Reshaping a nanobody interface against a pyridoxal-phosphate dependent enzyme

The target was a pyridoxal-phosphate dependent enzyme from Actinomycetes, possibly a single domain of it. The site spanned helices, strands and loops, mixing charged side chains with aromatic and aliphatic ones. The binder was a 120-residue nanobody. All structures and changes in binding were computed predictions, and none was checked by measurement.

Target sequence: MGLELAGATTHFDAALIALGGGALATGVGHVMKSIRPEVDVICIQPHGAPAMTYSWHERRVITTDSTNTIADGVAGRHPIPAVLDDLLVVADDAILVHETSIIAGMKMLHDHAGLIVEPSAALGIAAIIEDPYRFAGRHVVTIVCGSNVDLDTYHRWIDGAPTVPK

Starting nanobody: QVQLVESGGGLVQAGGSLRLSCAASGSFFFISNMGWYRQAPGKQREVVATSSASNRAFYADSVKGRFTISRDNDKNTVDLQMNNLKPEDTADYYCRAYVSRYYGPSEEYWGQGTQVTVSS

Folding the sequences together gives this model.
Amino acid sequence: MGLELAGATTHFDAALIALGGGALATGVGHVMKSIRPEVDVICIQPHGAPAMTYSWHERRVITTDSTNTIADGVAGRHPIPAVLDDLLVVADDAILVHETSIIAGMKMLHDHAGLIVEPSAALGIAAIIEDPYRFAGRHVVTIVCGSNVDLDTYHRWIDGAPTVPK
Amino acid sequence: QVQLVESGGGLVQAGGSLRLSCAASGSFFFISNMGWYRQAPGKQREVVATSSASNRAFYADSVKGRFTISRDNDKNTVDLQMNNLKPEDTADYYCRAYVSRYYGPSEEYWGQGTQVTVSS
């Protein structure tokens, strides 16, 4: 994944990467730092599973008691210290997104790219939705991984089934 | 509550310099992106420069080489050194921070703005 992004001939300014246990983010981040060091590596977690994002900003392991997100593929509570140490080297930022933005990102991937994705795959798009002023005028890439989702559950999320309060 | 306070604007001759400063205060857990945006009368607000939490800078093409952003994460400040100012740099300059308050997702916050006027 990281070598494919680094080998791309197209210029880009930032890579937006789903952050769960950290394997994808550290792998992509390490390659970007080695081959395209000018690219910002921005890690995205749902606010309901924030442990690694908190840990990154505090520069120490912070655990959480629970998770509450539809993006269960990234729902970790216990950051691994060695992974945090790697993220502190290769990540340029870590941010938290709303559940509603994850759902909006899934809908955008369907409507504009024809992709039905699981929630964790939409975290990068969710970040752009929430913070357009940050990304305006920049060429950003995101990794869209994972389409293992129950179609009935997917349609309830997209079609306005009852959602969590704001 | 989070507050952003800008300072350093004013009137300057073309070719001159100004330094803008912005300080974040209040109750928050972390600040992700901080930066400066500007809005001339009748125009949309546009990015000038931003700094990530790791101090990675981004600059709009119109200001590259003339402006330098710097961020102090211990003081929660972001400064913009503006050199070789041009009349087209005349605008209200706004500080922006993307902030996570405790128990929530990140949200944007804006300062009230500081006026920069560059006379020819």
């Amino acid at each position: 994944m990281g070598l494919e992004l680094a080998g791309a001939t197209t210029h880009f300014d930032a890579a937006l990467i789903a952050l769960g246990g950290g394997a994808l983010a550290t792998g992509v981040g390490h390659v970007m730092k080695s081959i395209r060091p000018e690219v910002d590596v921005i890690c995205i977690q749902p606010h309901g599973a924030p442990a690694m994002t908190y840990s990154w900003h505090e520069r120490r392991v912070i655990t959480t008691d629970s998770t509450n997100t539809i993006a269960d593929g990234v729902a970790g509570r216990h950051p691994i210290p060695a992974v945090l140490d790697d993220l502190l080297v290769v990540a340029d930022d870590a941010i938290l997104v709303h559940e509603t933005s994850i759902i909006a990102g899934m809908k955008m991937l369907h409507d504009h790219a024809g992709l039905i994705v699981e929630p964790s795959a939409a975290l990068g798009i969710a970040a752009i939705i929430e913070d357009p002023y940050r990304f305006a005028g920049r060429h950003v890439v995101t990794i869209v991984c994972g389409s293992n989702v129950d179609l009935d559950t997917y349609h309830r999320w997209i079609d306005g089934a009852p959602t969590v309060p704001k | 509550q989070v507050q952003l306070v800008e300072s350093g604007g004013g009137l300057v001759q073309a070719g001159g310099s100004l330094r803008l400063s912005c300080a974040a205060s209040g109750s928050f857990f972390f600040i992700s992106n901080m930066g400066w945006y500007r809005q001339a009368p009748g125009k949309q607000r546009e990015v000038v420069a931003t700094s990530s939490a790791s101090n990675r800078a981004f600059y709009a093409d119109s200001v590259k080489g003339r402006f330098t952003i710097s961020r102090d994460n211990d003081k929660n400040t972001v400064d913009l050194q503006m050199n070789n100012l041009k009349p087209e740099d005349t605008a209200d300059y706004y500080c922006r921070a993307y902030v996570s308050r405790y128990y929530g997702p990140s949200e944007e916050y804006w300062g009230q703005g500081t006026q920069v006027t560059v006379s020819s």

Residues are numbered sequentially along each chain, without an antibody numbering scheme. Every swap was in the binder, and target residues are labelled as such.

The first step, F30L+F58E, replaced two aromatic rings. F30 in CDR1 had rested against target T53, Y54, H57 and L96, and F58 in CDR2 against target R138. Predicted binding was greatly reduced, and the starting design remained the running best. No reliable pose emerged. Leucine may have filled the patch around F30 poorly, although the two swaps could not be separated.

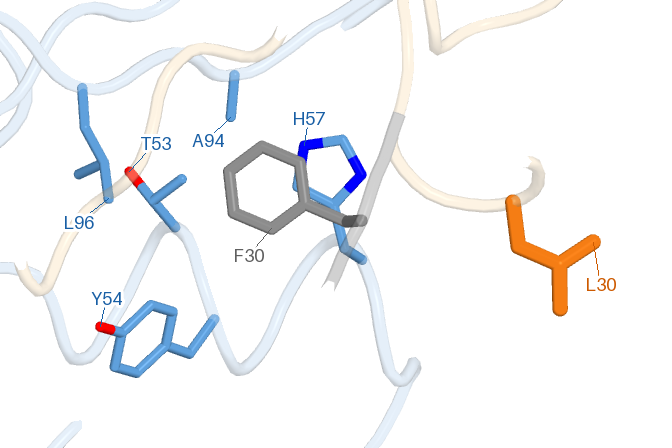
F30L overlaid on the earlier pose near target T53, Y54, H57 and L96, with the old side chain gray, the new one orange and target residues blue. These views use one predicted model apiece and draw its polar contacts as dashes; the discussion ignores those that don't recur across predictions.

Next came F29V+F30T+S54Y. F29 in CDR1 had touched target Y54 and E58, beside the patch covered by F30, while S54 in CDR2 hydrogen-bonded to target D92. Predicted affinity fell sharply, and the complex could not be placed with confidence. Shrinking both rings probably gave up nonpolar surface, and tyrosine may have crowded the close approach to target D92.

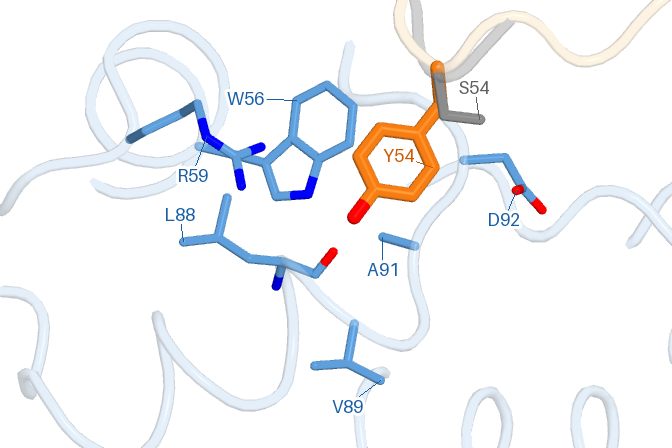
S54Y overlaid on the earlier pose near target W56, A91 and D92.

In I31L+S52D+S54K, the CDR1 isoleucine had only grazed target H57, whereas both CDR2 serines hydrogen-bonded to the backbone of target D92. This combination was expected to hurt badly. It gave no dependable pose, perhaps because D52 brought negative charge toward target D92 and D93, or because lysine was too long for position 54.

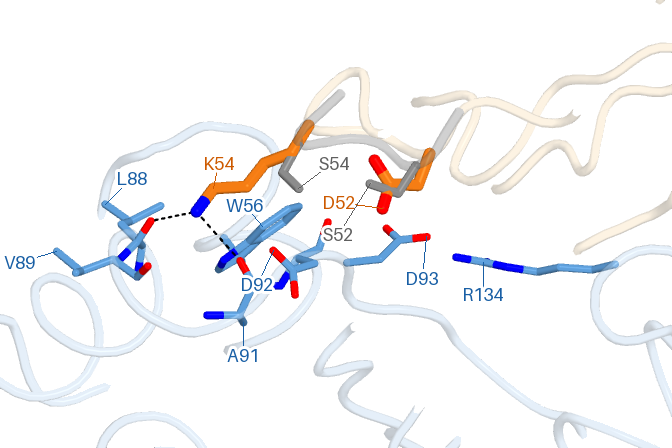
S54K and S52D near target W56, D92, D93 and R134.

S32V+N33Y+F58Y altered S32 in CDR1, which hydrogen-bonded to target D93 and R134, and its neighbour N33, which lay against that same arginine. F58 had contacted target R138. Predicted binding was again much reduced, with no trustworthy pose. Valine could not form the serine's side-chain hydrogen bonds, and a ring at 33 may have been too bulky.

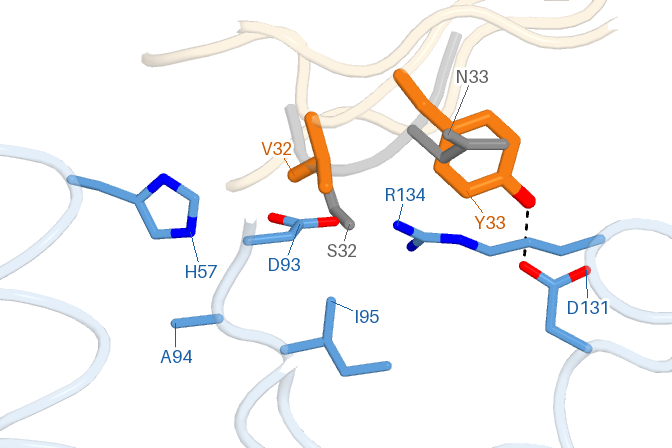
S32V and N33Y near target D93, D131 and R134.

The fifth step was N33D+R56K. N33 had met target R134 without a charge of its own. R56 in CDR2 had formed salt bridges with target D40 and D92 and hydrogen bonds to the backbone of target P37 and E38. Predicted affinity rose greatly, and both swaps entered the running best. D33 formed a salt bridge with target R134. K56 kept the bridge to target D92 and bonded to the backbone of target P37 and V39, despite lying near the positive target K33. Adding a complementary charge at 33 with little change in size was a plausible cause, but neither swap was tested alone.

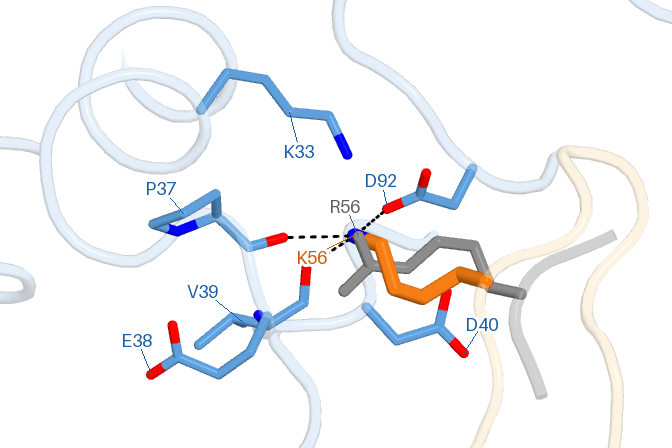
R56K among target K33, P37, E38, V39, D40 and D92.

S54G+F58N+Y103R followed. S54 had held target D92 through both backbone and side chain, F58 now touched target D13 and R138, and Y103 in CDR3 had no steady partner. Predicted binding improved, and all three swaps were carried forward. G54 preserved the backbone bond to target D92, and N58 hydrogen-bonded to target D40 and R138. R103 made a salt bridge with target D65 and a backbone hydrogen bond to target Y54. These new polar contacts apparently outweighed the losses, which included the bonds from binder S32 to target D93 and R134.

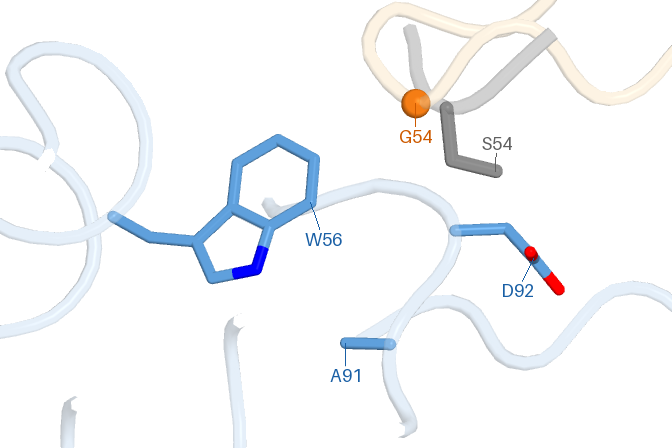
S54G beside target W56, A91 and D92.

The seventh step combined S52T+Y98S+S106T. S52 had bonded to the backbone of target D92 and touched target D93. In CDR3, Y98 hydrogen-bonded to target E130 and lay against target D131, while S106 bonded to target H47. Predicted affinity fell steeply, and the swaps were discarded. No credible pose was obtained, so contacts could not show whether the lost ring or either added methyl group mattered.

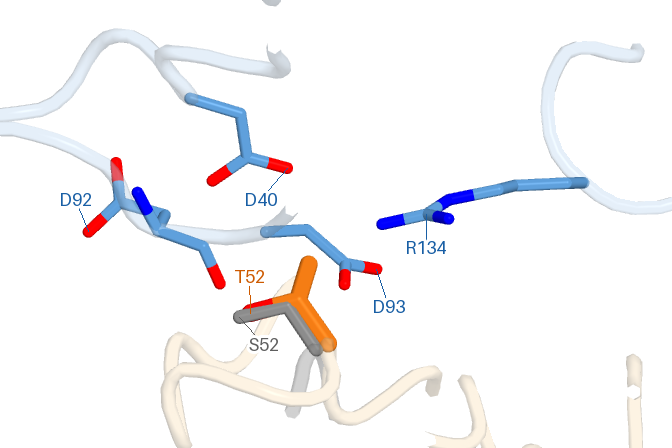
S52T overlaid on the earlier pose near target D92, D93 and R134.

Y98G+R103E removed the tyrosine facing target E130 and D131 and reversed the charge paired with target D65. The pair was expected to hurt and was not kept. G98 had no stable contact, E103 only brushed target H47 and Y54, and binder E108 came close to the like-charged target D131. Losing the hydrogen bond and salt bridge, with nothing comparable in return, was the likely cost.

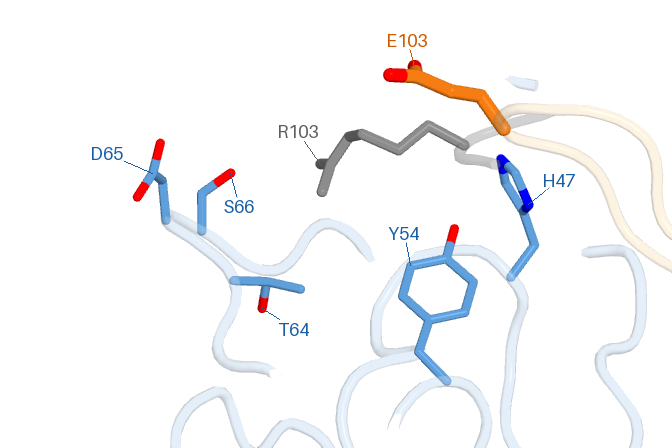
R103E near target H47, Y54 and D65.

F30Q+D33M+R96D changed the ring lying against target T53, Y54, H57 and L96, the aspartate paired with target R134, and R96 in CDR3, which bridged to target D131 and leaned on target Y133. A large loss of binding was predicted, and the pose became uncertain. Neither salt bridge could survive these swaps, and D96 would probably have repelled target D131.

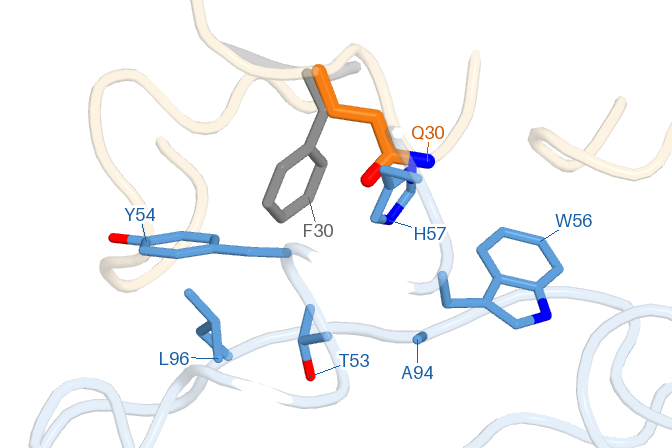
F30Q overlaid on the earlier pose near target T53, Y54, H57 and L96.

The tenth step, Y98S+S106T, revisited the residues hydrogen-bonded to target E130 and H47, this time leaving S52 alone. Predicted binding was greatly reduced, again without a convincing pose. S52T had therefore not been necessary for the loss in the seventh step. One or both CDR3 swaps sufficed in this background, though the contacts offered no explanation.

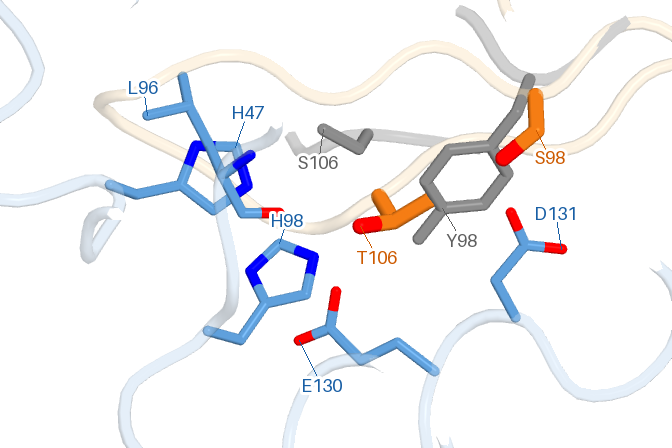
S106T and Y98S overlaid on the earlier pose near target H47, E130 and D131.

S52T+K56R+R103Y involved the serine beside target D92 and D93, the lysine then bridging target D40 and D92, and the arginine paired with target D65. Predicted affinity fell, leaving the running best in place. T52 reproduced the serine's contacts. R56 kept the salt bridges but lacked the lysine's bonds to the backbone of target E38 and V39, and Y103 found no lasting partner. The cost thus seemed to lie at 56, 103 or both.

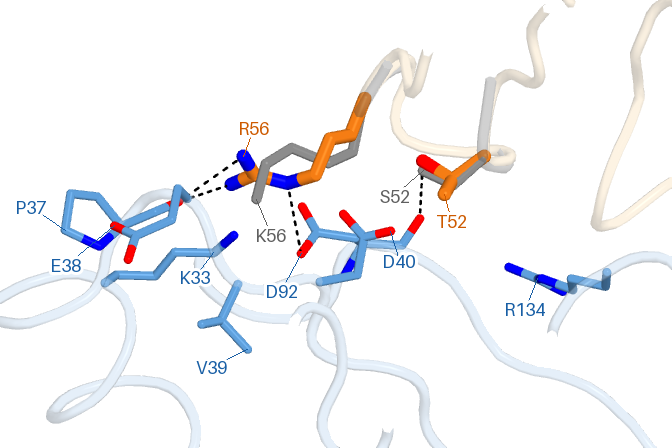
K56R and S52T near target P37, E38, V39, D40 and D92.

R96L+Y98N+R103I addressed three CDR3 residues: R96 at target D131 and Y133, Y98 at target E130 and D131, and R103 at target D65. Together the swaps were expected to hurt greatly. N98 hydrogen-bonded to target D131, but L96 scarcely reached target Y133, I103 held nothing steadily, and binder E108 approached target D131. Stripping positive charge from a loop facing acidic residues probably explained much of the decline.

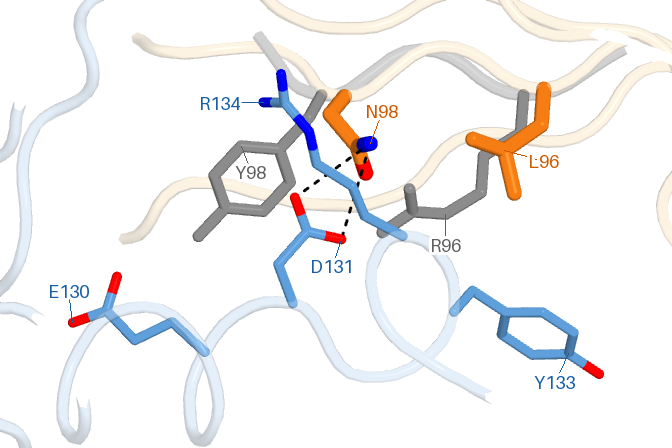
Y98N and R96L near target E130, D131 and Y133.

The thirteenth step, F30Y+D33L+R103K, changed the ring in the patch around target H57 and the partners of target R134 and D65. Predicted binding was reduced, and the variant was set aside. Y30 stayed against target T53 and H57 and bonded to the backbone of target L96, suggesting that the patch could house another aromatic ring. L33 touched target R134 without pairing charges, and K103 made no persistent contact, so the missing salt bridges were the likelier cause.

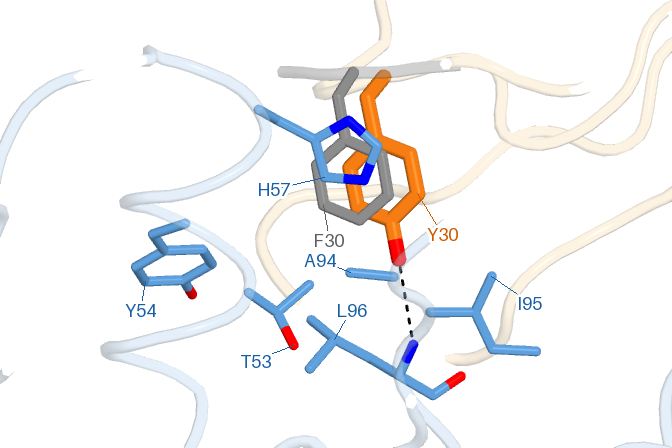
F30Y among target T53, Y54, H57 and L96.

F29L+S52T replaced the ring touching target Y54 and E58 and the serine adjoining target D92 and D93. Predicted binding was essentially unchanged, and the running best stood. L29 still met target Y54, and T52 retained the bond to the backbone of target D92. Binder P105 gained contact with target H98, while binder Y37 lost its bond to the backbone of target Y133. Both swaps appeared to be tolerated because they preserved the main local contacts.

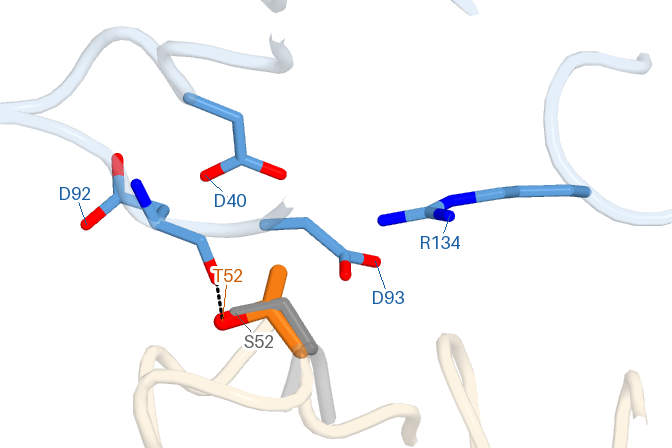
S52T beside target D40, D92, D93 and R134.

F29L+S52T+Y98S repeated those swaps, facing target Y54 and D92, and also shortened the tyrosine that contacted target E130 and D131. Predicted affinity rose, and this design became the running best. L29 and T52 behaved as before, while S98 hydrogen-bonded to target D131. Binder P105 now reached target E130 as well as H98, and binder F30 traded target Y54 for I95. Only Y98S distinguished this variant from the previous one, so it accounted for the gain in this background, perhaps by letting CDR3 settle closer. That cast suspicion on S106T in the seventh and tenth steps, although those variants also lacked F29L.

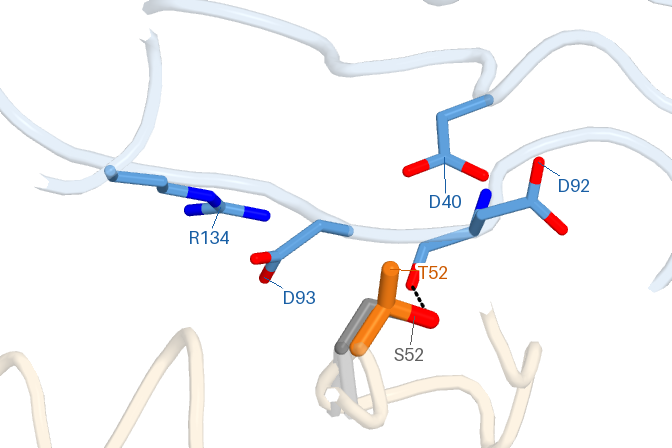
S52T near target D92 and D93, with target D40 and R134 also drawn.

T52E+R96N+G104S changed the threonine bonded to target D92, the arginine paired with target D131, and a CDR3 glycine whose backbone bonded to target H47. Predicted binding dropped sharply, and no pose could be trusted. As with aspartate earlier, an acid at 52 may have been repelled by target D92 and D93, while N96 could not maintain the salt bridge.

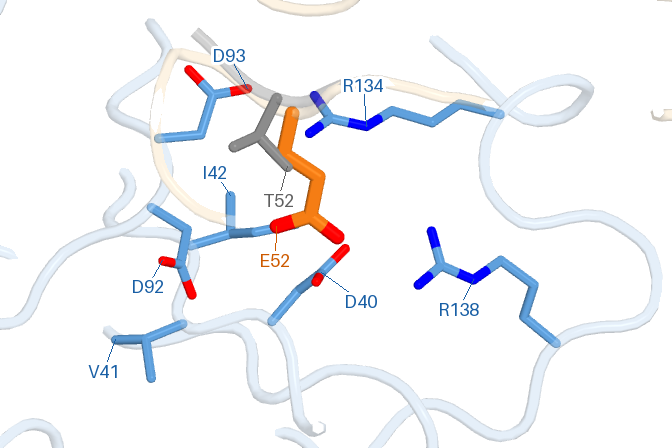
T52E overlaid on the earlier pose near target D40, D92 and D93.

L29H+F30N+A53N put polar groups where L29 touched target Y54, F30 covered target T53, H57, I95 and L96, and A53 in CDR2 met target W56. These swaps were expected to hurt severely and were not retained. The binder's placement was unresolved, plausibly because polar side chains suited this largely nonpolar surface poorly.

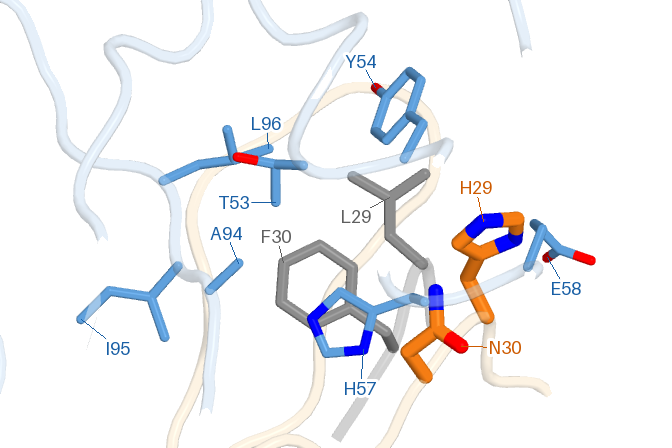
F30N and L29H near target T53, Y54, H57, I95 and L96.

The best design overall came from the fifteenth step and carried F29L+N33D+S52T+S54G+R56K+F58N+Y98S+Y103R. Its interface was modelled with confidence, and its predicted binding was greatly improved over the start.

Final nanobody: QVQLVESGGGLVQAGGSLRLSCAASGSFLFISDMGWYRQAPGKQREVVATSTAGNKANYADSVKGRFTISRDNDKNTVDLQMNNLKPEDTADYYCRASVSRYRGPSEEYWGQGTQVTVSS

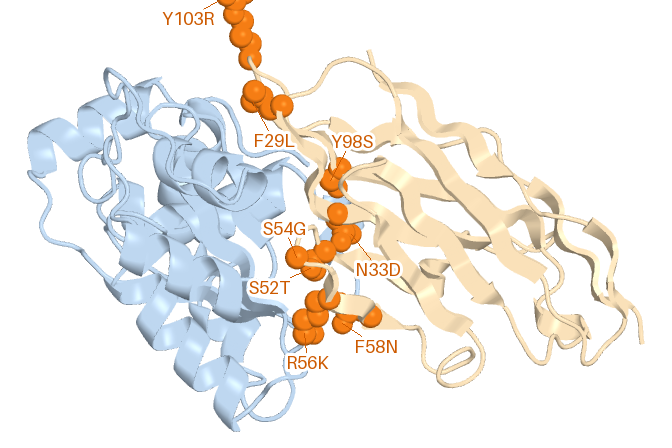
The final complex, with the target pale blue, the binder pale orange and the changed side chains as orange spheres.

The predictions favored a nonpolar anchor surrounded by complementary charges. On the binder, the anchor was an aromatic ring at 30 against target T53, H57, I95 and L96, supported by leucine or phenylalanine at 29 and alanine at 53. Framework Y37 and W110, never varied, lay against target Y133. The favored charges were aspartate at 33 for target R134, lysine at 56 for target D40 and the region around D92, and arginine at 96 for target D131. Arginine at 103 was also favored, although its bridge to target D65 was not evident in the final interface.

Small residues suited the close approaches: serine or threonine at 52 and glycine at 54 beside target D92, asparagine at 58 toward target D40, and serine at 98 toward target D131, provided S106 was retained as in the best design. The predictions argued against acids at 52, bulk at 54, smaller side chains at 30, removal of the charges at 33 and 96, and threonine at 106. Because swaps were made in groups, most of these preferences remained inferences about individual positions.